# Substitutions in a 71-residue minibinder

The target was a YbaK/aminoacyl-tRNA synthetase-associated domain-containing protein from Streptomyces.

Target sequence: MRPCATVSGEGMNNSTYRRLMQVLVDSSVDYRVIHHRAEGRTERASVLRGHPLASAAKCMVVHVRHERENRHVVAVLPGDRRVDYRKLRREFGAVDVRMADRSVAEELTGCQSGCIIPFSFADELSVVFDPSLLLPREVYFNAARLDRSIGLRPDDLVSLVRPRIADISKAEK

Starting binder sequence: MDPELERQIKLFTPVQQKYIQAVFIILKQGGITDEAFDKVIAELRKNGRDKIADFVEKNRDLIMKVLRAEQ

Predicted complex (target, then binder):
């Protein structure tokens, strides 16, 4: 086992990485751990990992506002698509949906930007997957570390996360 | 949902049922056309999901009818 933390703060919240790895180990699903240089941009990470951009699970935290309550959601979609805030508003019946502030997202997920995972370990943070994420043979994401990635079958990811599945993305451009 | 379609879907595992749900959403995004079906079926087979691909192909006309009625 290699230490992956750096002085730059990438290892400051390794508890999320350890918790993710514990979930994977306990589940007995087949998964790959990929070591690479620190990279937070989905396109570049996909090149390092050697797969199509469409097989990347791009994760971002959105703030969903209703009249009576607010919540945060991890929106997960293929790397070659963009989040569609109008579709998210419709899906959640929300007054407003926007990207969460970086500090809020990092606190809720325990992940630095660029390595947010398609899991939630917080009661107030739910997860939604775009349906096109499920079509590839494997999906890949930075595993709460900029220098570590996980690859696994979408079937197993869904089984572990039990996410809402909803139309939340649009084509690039 | 059509009773026969629902009966067939229930024969799949819960995870596979979520996949079928995702496939239906993708088909609606694609306009519920033969081209969208062909593309999704090919992608399912390419990625080792022949059982779901067979289900979608076998029930193509029924799925088209059901999804169009939902719009």
């Amino acid at each position: 086992m290699r230490p992956c933390a750096t002085v730059s703060g990438e290892g400051m919240n390794n508890s999320t990485y350890r918790r993710l790895m514990q979930v994977l180990v306990d589940s007995s699903v087949d998964y790959r751990v990929i070591h690479h240089r620190a990279e937070g941009r989905t396109e570049r990470a996909s090149v390092l990992r050697g797969h199509p951009l469409a097989s990347a699970a791009k994760c971002m935290v959105v703030h969903v506002r209703h009249e009576r309550e607010n919540r945060h959601v991890v929106a997960v979609l293929p790397g070659d698509r963009r989040v569609d805030y109008r579709k998210l508003r419709r899906e959640f019946g929300a007054v407003d949906v926007r990207m969460a502030d970086r500090s809020v997202a990092e606190e809720l997920t325990g992940c630095q930007s660029g390595c947010i995972i398609p899991f939630s370990f917080a009661d107030e943070l739910s997860v939604v997957f775009d349906p096109s994420l499920l079509l590839p043979r494997e999906v890949y994401f930075n595993a709460a570390r900029l220098d570590r990635s996980i690859g696994l079958r979408p079937d197993d990811l869904v089984s572990l996360v039990r996410p809402r599945i909803a139309d939340i993305s649009k084509a690039e451009k | 949902m059509d009773p026969e379609l629902e009966r067939q879907i229930k024969l799949f595992t819960p995870v596979q049922q979520k996949y079928i749900q995702a496939v239906f959403i993708i088909l609606k995004q694609g306009g519920i056309t033969d081209e969208a079906f062909d593309k999704v079926i090919a992608e399912l087979r390419k990625n080792g999901r022949d059982k779901i691909a067979d289900f979608v192909e076998k029930n193509r006309d029924l799925i088209m009818k059901v999804l169009r009625a939902e719009q």

All structures were computer models, and the effects on binding were predicted from them rather than measured.

(1) I26Y, in the binder's second helix, was predicted to be highly damaging. Ile26 had rested against target Pro131, Ser132 and Leu135, whereas tyrosine lost Pro131, and binder Glu43 parted from target Leu135. The ring was probably too bulky for this site, and the starting sequence remained the working design.

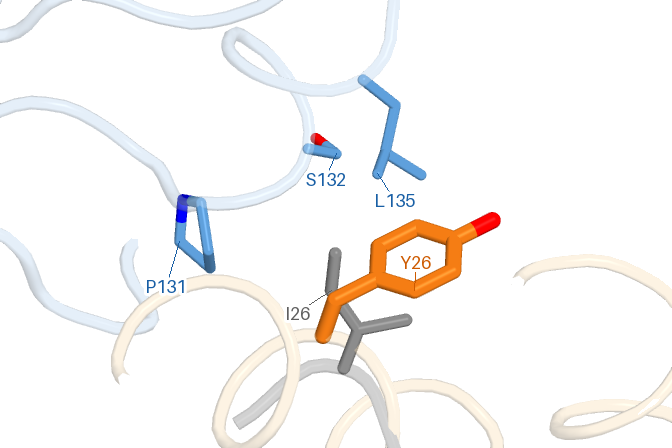
I26Y is shown with the old side chain in gray, the new one in orange, and target Pro131, Ser132 and Leu135 in blue. Only one of the repeated predictions is pictured each time, with dashes for its possible hydrogen bonds; the text goes by what most predictions agree on, which may be fewer bonds.

(2) With I26V, predicted affinity fell. Valine reached the same three target residues, but with one carbon fewer it may have covered them less fully. Binder Lys18 also lost its contacts with target Val158 and Pro163, although binder Gln29 gained a hydrogen bond to target Asp130.

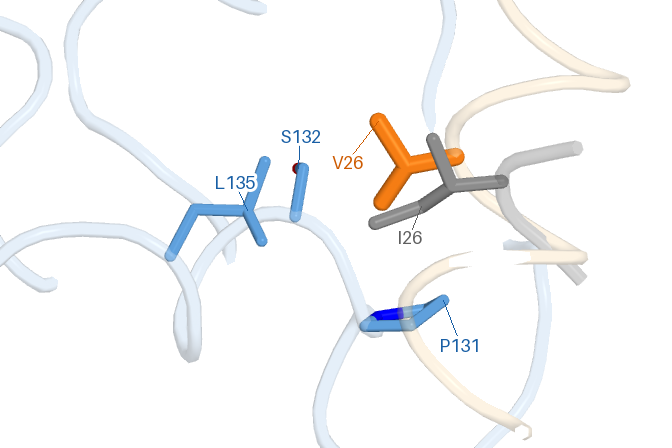
I26V is shown beside target Pro131, Ser132 and Leu135.

(3) G48I, in a binder loop, was computed to be unfavorable. Both residues only grazed target Arg137, and the backbone hydrogen bond from binder Lys46 to that arginine disappeared. A branched side chain may have restricted a turn that glycine allowed.

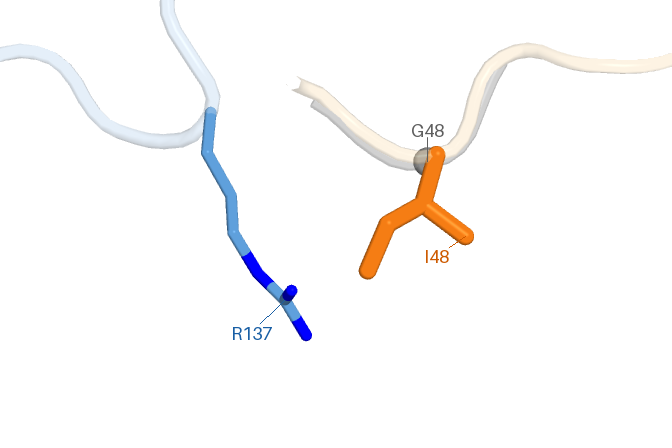
G48I is shown near target Arg137.

(4) V15S, in the second helix, was expected to reduce affinity. Val15 had lain against Asp155, Val158 and Ser159 on a target helix, while serine merely brushed Asp155 and Ser159. The smaller, polar side chain apparently could not replace that packing, and binder Arg49 also lost hydrogen bonds to the target backbone.

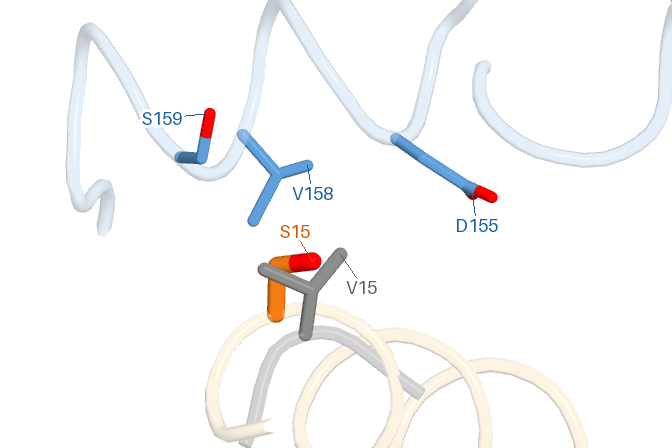
V15S is shown with target Asp155, Val158 and Ser159.

(5) N47D, in the third helix, was predicted to be deleterious. Asn47 had hydrogen-bonded to the backbone of target Leu135 and Arg137 and touched Pro136, but aspartate kept only packing against Arg137. Its side chain cannot donate a hydrogen bond, which plausibly mattered more than placing a negative charge near the arginine.

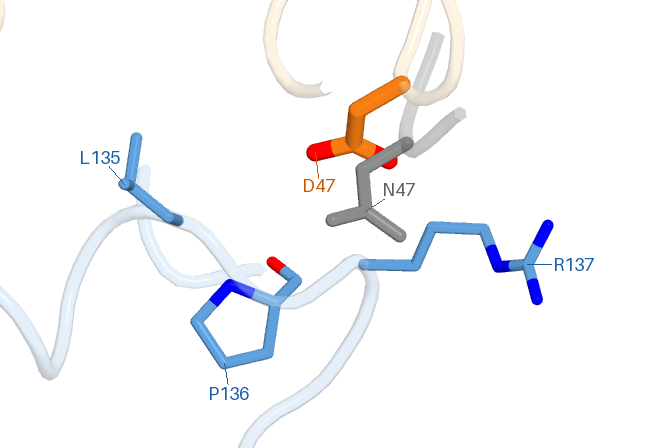
N47D is shown with target Leu135, Pro136 and Arg137.

(6) Predicted affinity fell sharply with A22K. Ala22, in the second helix, had sat against target Pro131 and Leu134, and with lysine the binder could not be placed reliably. There were therefore no new contacts to interpret, although a long, charged side chain seemed ill suited to this close, nonpolar spot.

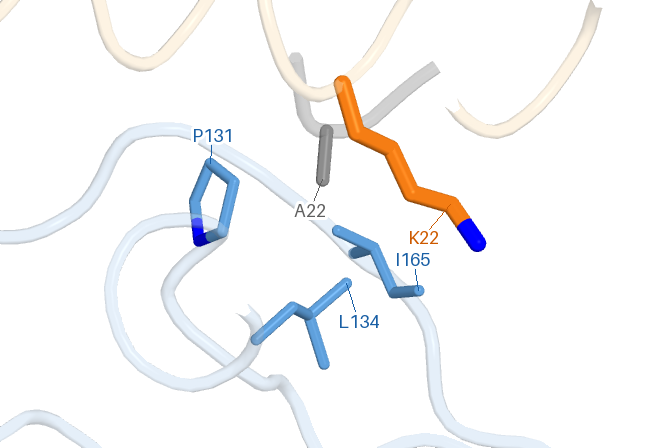
A22K is shown with target Pro131, Leu134 and Ile165.

(7) Y19I+I26L was predicted to be beneficial and became the working design. Tyr19, in the second helix, had contacted target Leu134, Pro154 and Asp155, with hydrogen bonds to Leu134 and Asp155. Isoleucine gave up those bonds but still packed against both residues. Leu26 retained target Pro131, Ser132 and Leu135, and binder Asn47 added packing against Leu135. A better aliphatic fit may have outweighed the lost hydrogen bonds, but neither change was tested alone.

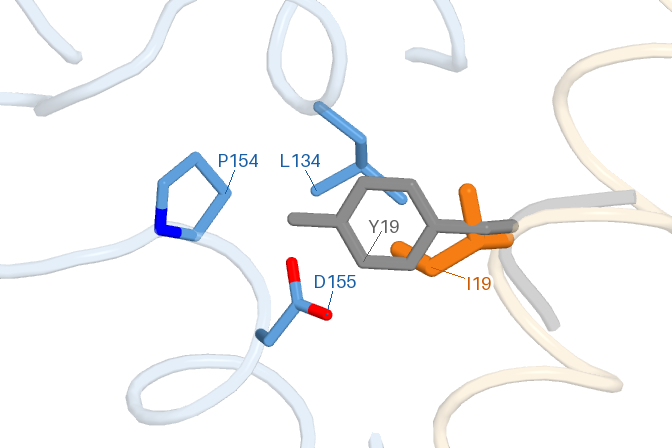
Y19I is shown with target Leu134, Pro154 and Asp155.

(8) Relative to the new working design, N47Y was computed to be unfavorable. Tyrosine still lay along target Leu135, Pro136 and Arg137, but lacked the asparagine's hydrogen bonds to the target backbone, and binder Lys46 lost its bond to Arg137. Together with N47D, this suggested that the amide supplied something that neither bulk nor negative charge replaced.

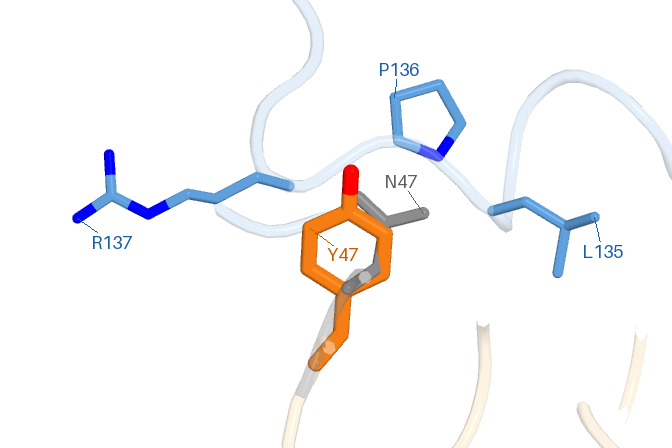
N47Y is shown beside target Leu135, Pro136 and Arg137.

(9) A22W+R49M was expected to reduce affinity greatly, and no dependable model of the complex emerged. Ala22 had touched target Pro131, while Arg49, in a binder loop, had formed a salt bridge with target Asp155 and a hydrogen bond to the backbone of target Leu134. Crowding by tryptophan, removal of the arginine's polar contacts, or both could have been responsible.

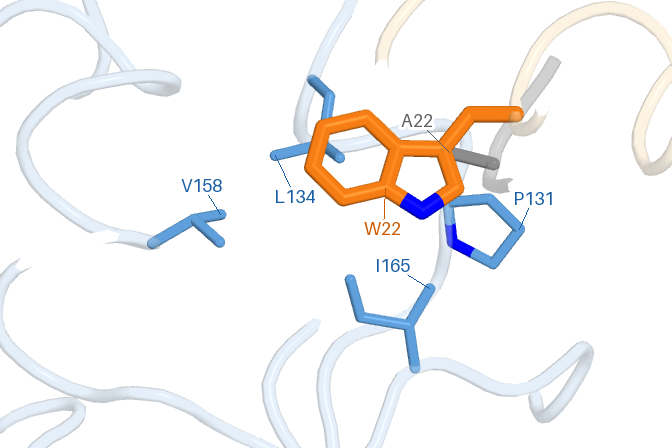
A22W is shown with target Pro131, Leu134, Val158 and Ile165.

(10) L26Y was predicted to be strongly deleterious. Of the leucine's target partners, tyrosine kept Leu135 and lost Pro131 and Ser132. As in design 1, the site appeared to suit a medium aliphatic side chain better than a large aromatic one.

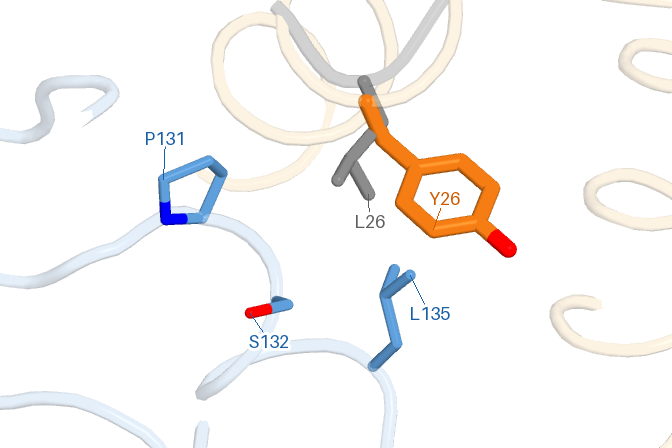
L26Y is shown with target Pro131, Ser132 and Leu135.

(11) With I19R+G48Y, predicted affinity fell steeply. Arg19 exchanged the isoleucine's packing for a salt bridge with target Asp155 and a hydrogen bond to the backbone of target Leu134, and binder Arg49 lost those same interactions. Tyr48 leaned on target Arg137, which glycine had hardly reached. The two binder arginines may have competed, although replacing the loop glycine could also have contributed.

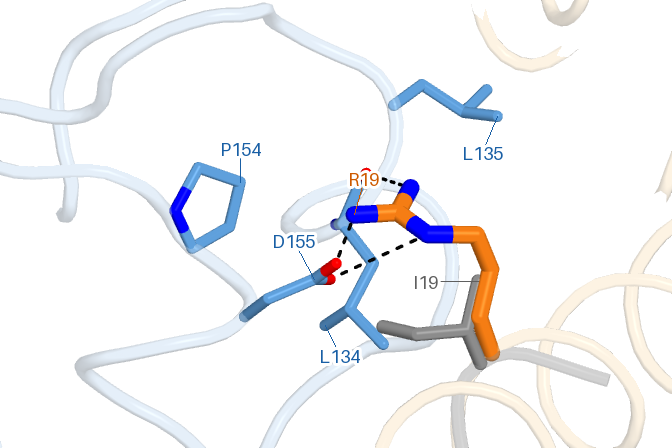
I19R is shown with target Leu134, Leu135, Pro154 and Asp155.

(12) I19K was computed to be highly unfavorable. Lysine likewise paired with target Asp155 and bonded to the Leu134 backbone, but no longer packed against either residue. Because the other contacts persisted, the result suggested that a salt bridge here did not repay the lost nonpolar contact and the cost of withdrawing a charge from water.

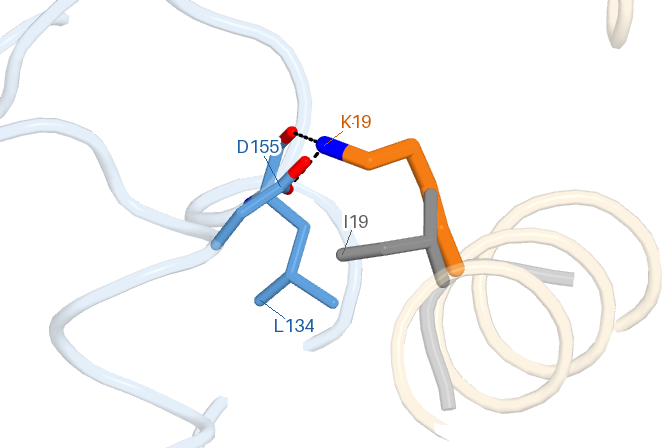
I19K is shown beside target Leu134 and Asp155.

(13) A22L was predicted to be severely damaging. Leucine kept the alanine's contact with target Pro131 and added Ser132, but the binder shifted. Its Val15 came away from target Asp155 and Ser159, and its Lys18 from target Val158. Consistent with the lysine and tryptophan designs, position 22 seemed to have little spare room.

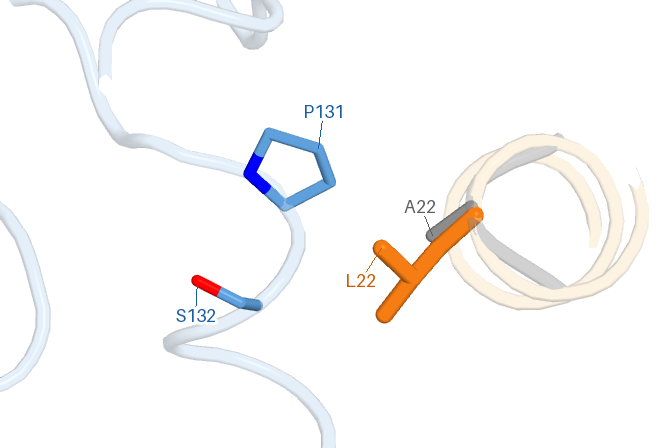
A22L is shown with target Pro131 and Ser132, the old binder superimposed on the new pose.

(14) I19R+Q21Y, both in the second helix, was expected to reduce affinity markedly. Arg19 paired with target Asp155 and this time preserved packing against Leu134, while binder Arg49 again lost its bond to that leucine's backbone. Gln21 had hydrogen-bonded to the backbone of target Ile165, whereas Tyr21 found no lasting partner. The outcome matched the other designs with a charge at position 19, but the two changes could not be separated.

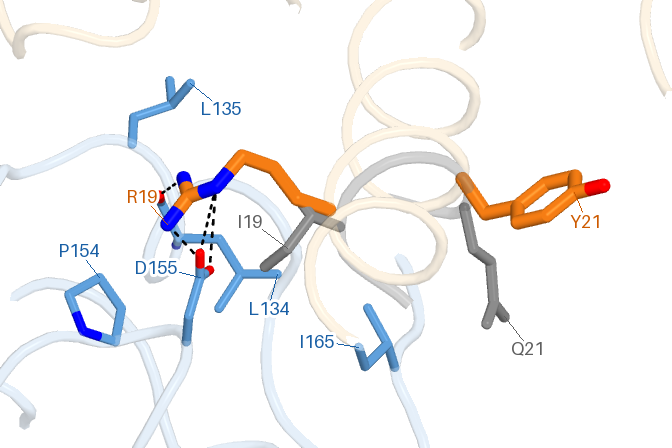
I19R+Q21Y is shown with target Leu134, Asp155 and Ile165.

(15) Predicted affinity rose with Q29R, which was carried into the working design. Gln29, in the second helix, had contacted only target Asp167. Arginine formed salt bridges with target Asp130 and Asp167 and hydrogen bonds to Ser132 and Ser169. Its broad guanidinium group can engage several oxygens at once, which probably outweighed the nearby positive charges of target Arg81 and Lys87 and a lost bond between binder Lys18 and target Pro163.

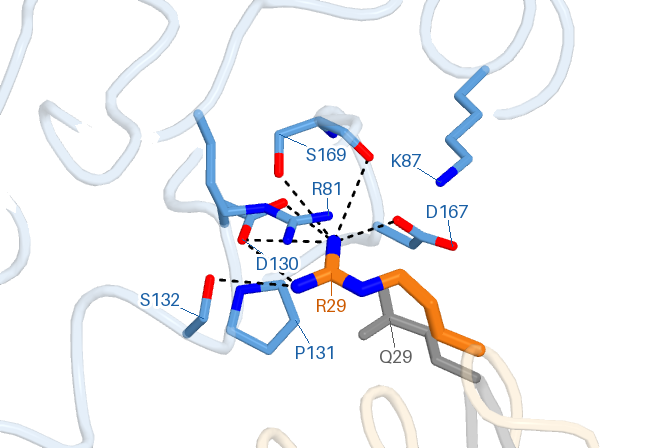
Q29R is shown with target Arg81, Lys87, Asp130, Ser132, Asp167 and Ser169.

(16) I25V+R29K was computed to be strongly unfavorable and was not retained. Shortening Ile25, in the second helix, preserved contact with target Pro131 and Asp167 but gave up Ile165. Lys29 kept the salt bridge to target Asp167 and lost Asp130, Ser132 and Ser169, while remaining near Arg81 and Lys87. Thinner packing and a reduced polar network may both have contributed.

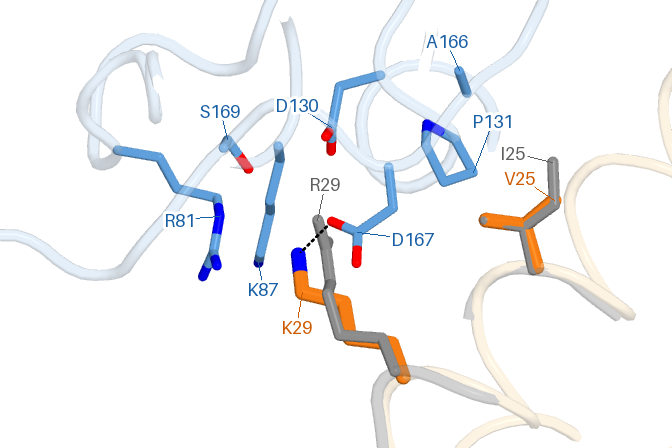
I25V+R29K is shown with target Arg81, Lys87, Asp130, Pro131, Asp167 and Ser169.

The best design overall was design 15, which carried Y19I+I26L+Q29R. Its interface was modelled with confidence, and its predicted binding was far more favorable than that of the starting sequence.

Final binder sequence: MDPELERQIKLFTPVQQKIIQAVFILLKRGGITDEAFDKVIAELRKNGRDKIADFVEKNRDLIMKVLRAEQ

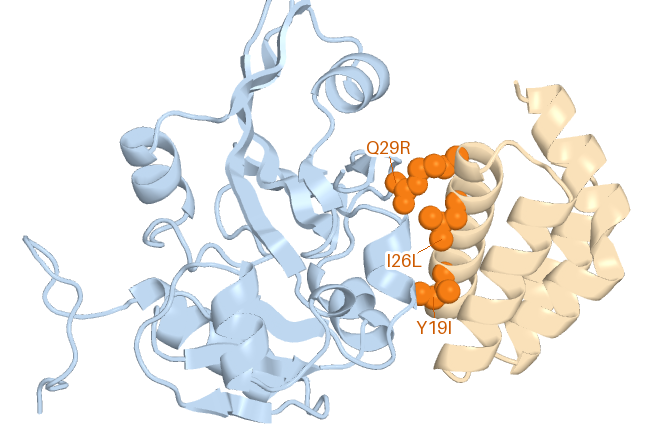
The final complex is shown with the target in pale blue, the binder in pale orange, and the side chains of Y19I+I26L+Q29R as orange spheres.

Overall, the predictions favored a binder whose second helix presented an aliphatic face to the target. Binder Val15 lay against target Asp155 and Ser159, Ile19 against target Leu134, Ile25 against target Pro131 and Ile165, and Leu26 against target Pro131, Ser132 and Leu135, with the small Ala22 between them. Polar side chains were favored around this face: binder Arg29 bridged target Asp130 and Asp167, the amide of binder Asn47 bonded to the target backbone, and binder Arg49, never varied alone, paired with target Asp155.

The predictions disfavored large side chains at binder position 22, positive charge at 19, tyrosine or valine at 26, serine at 15, and the tested replacements of Asn47 and Gly48. A new salt bridge was not sufficient in itself: charge was favored where it met a cluster of polar partners and disfavored where it replaced nonpolar packing.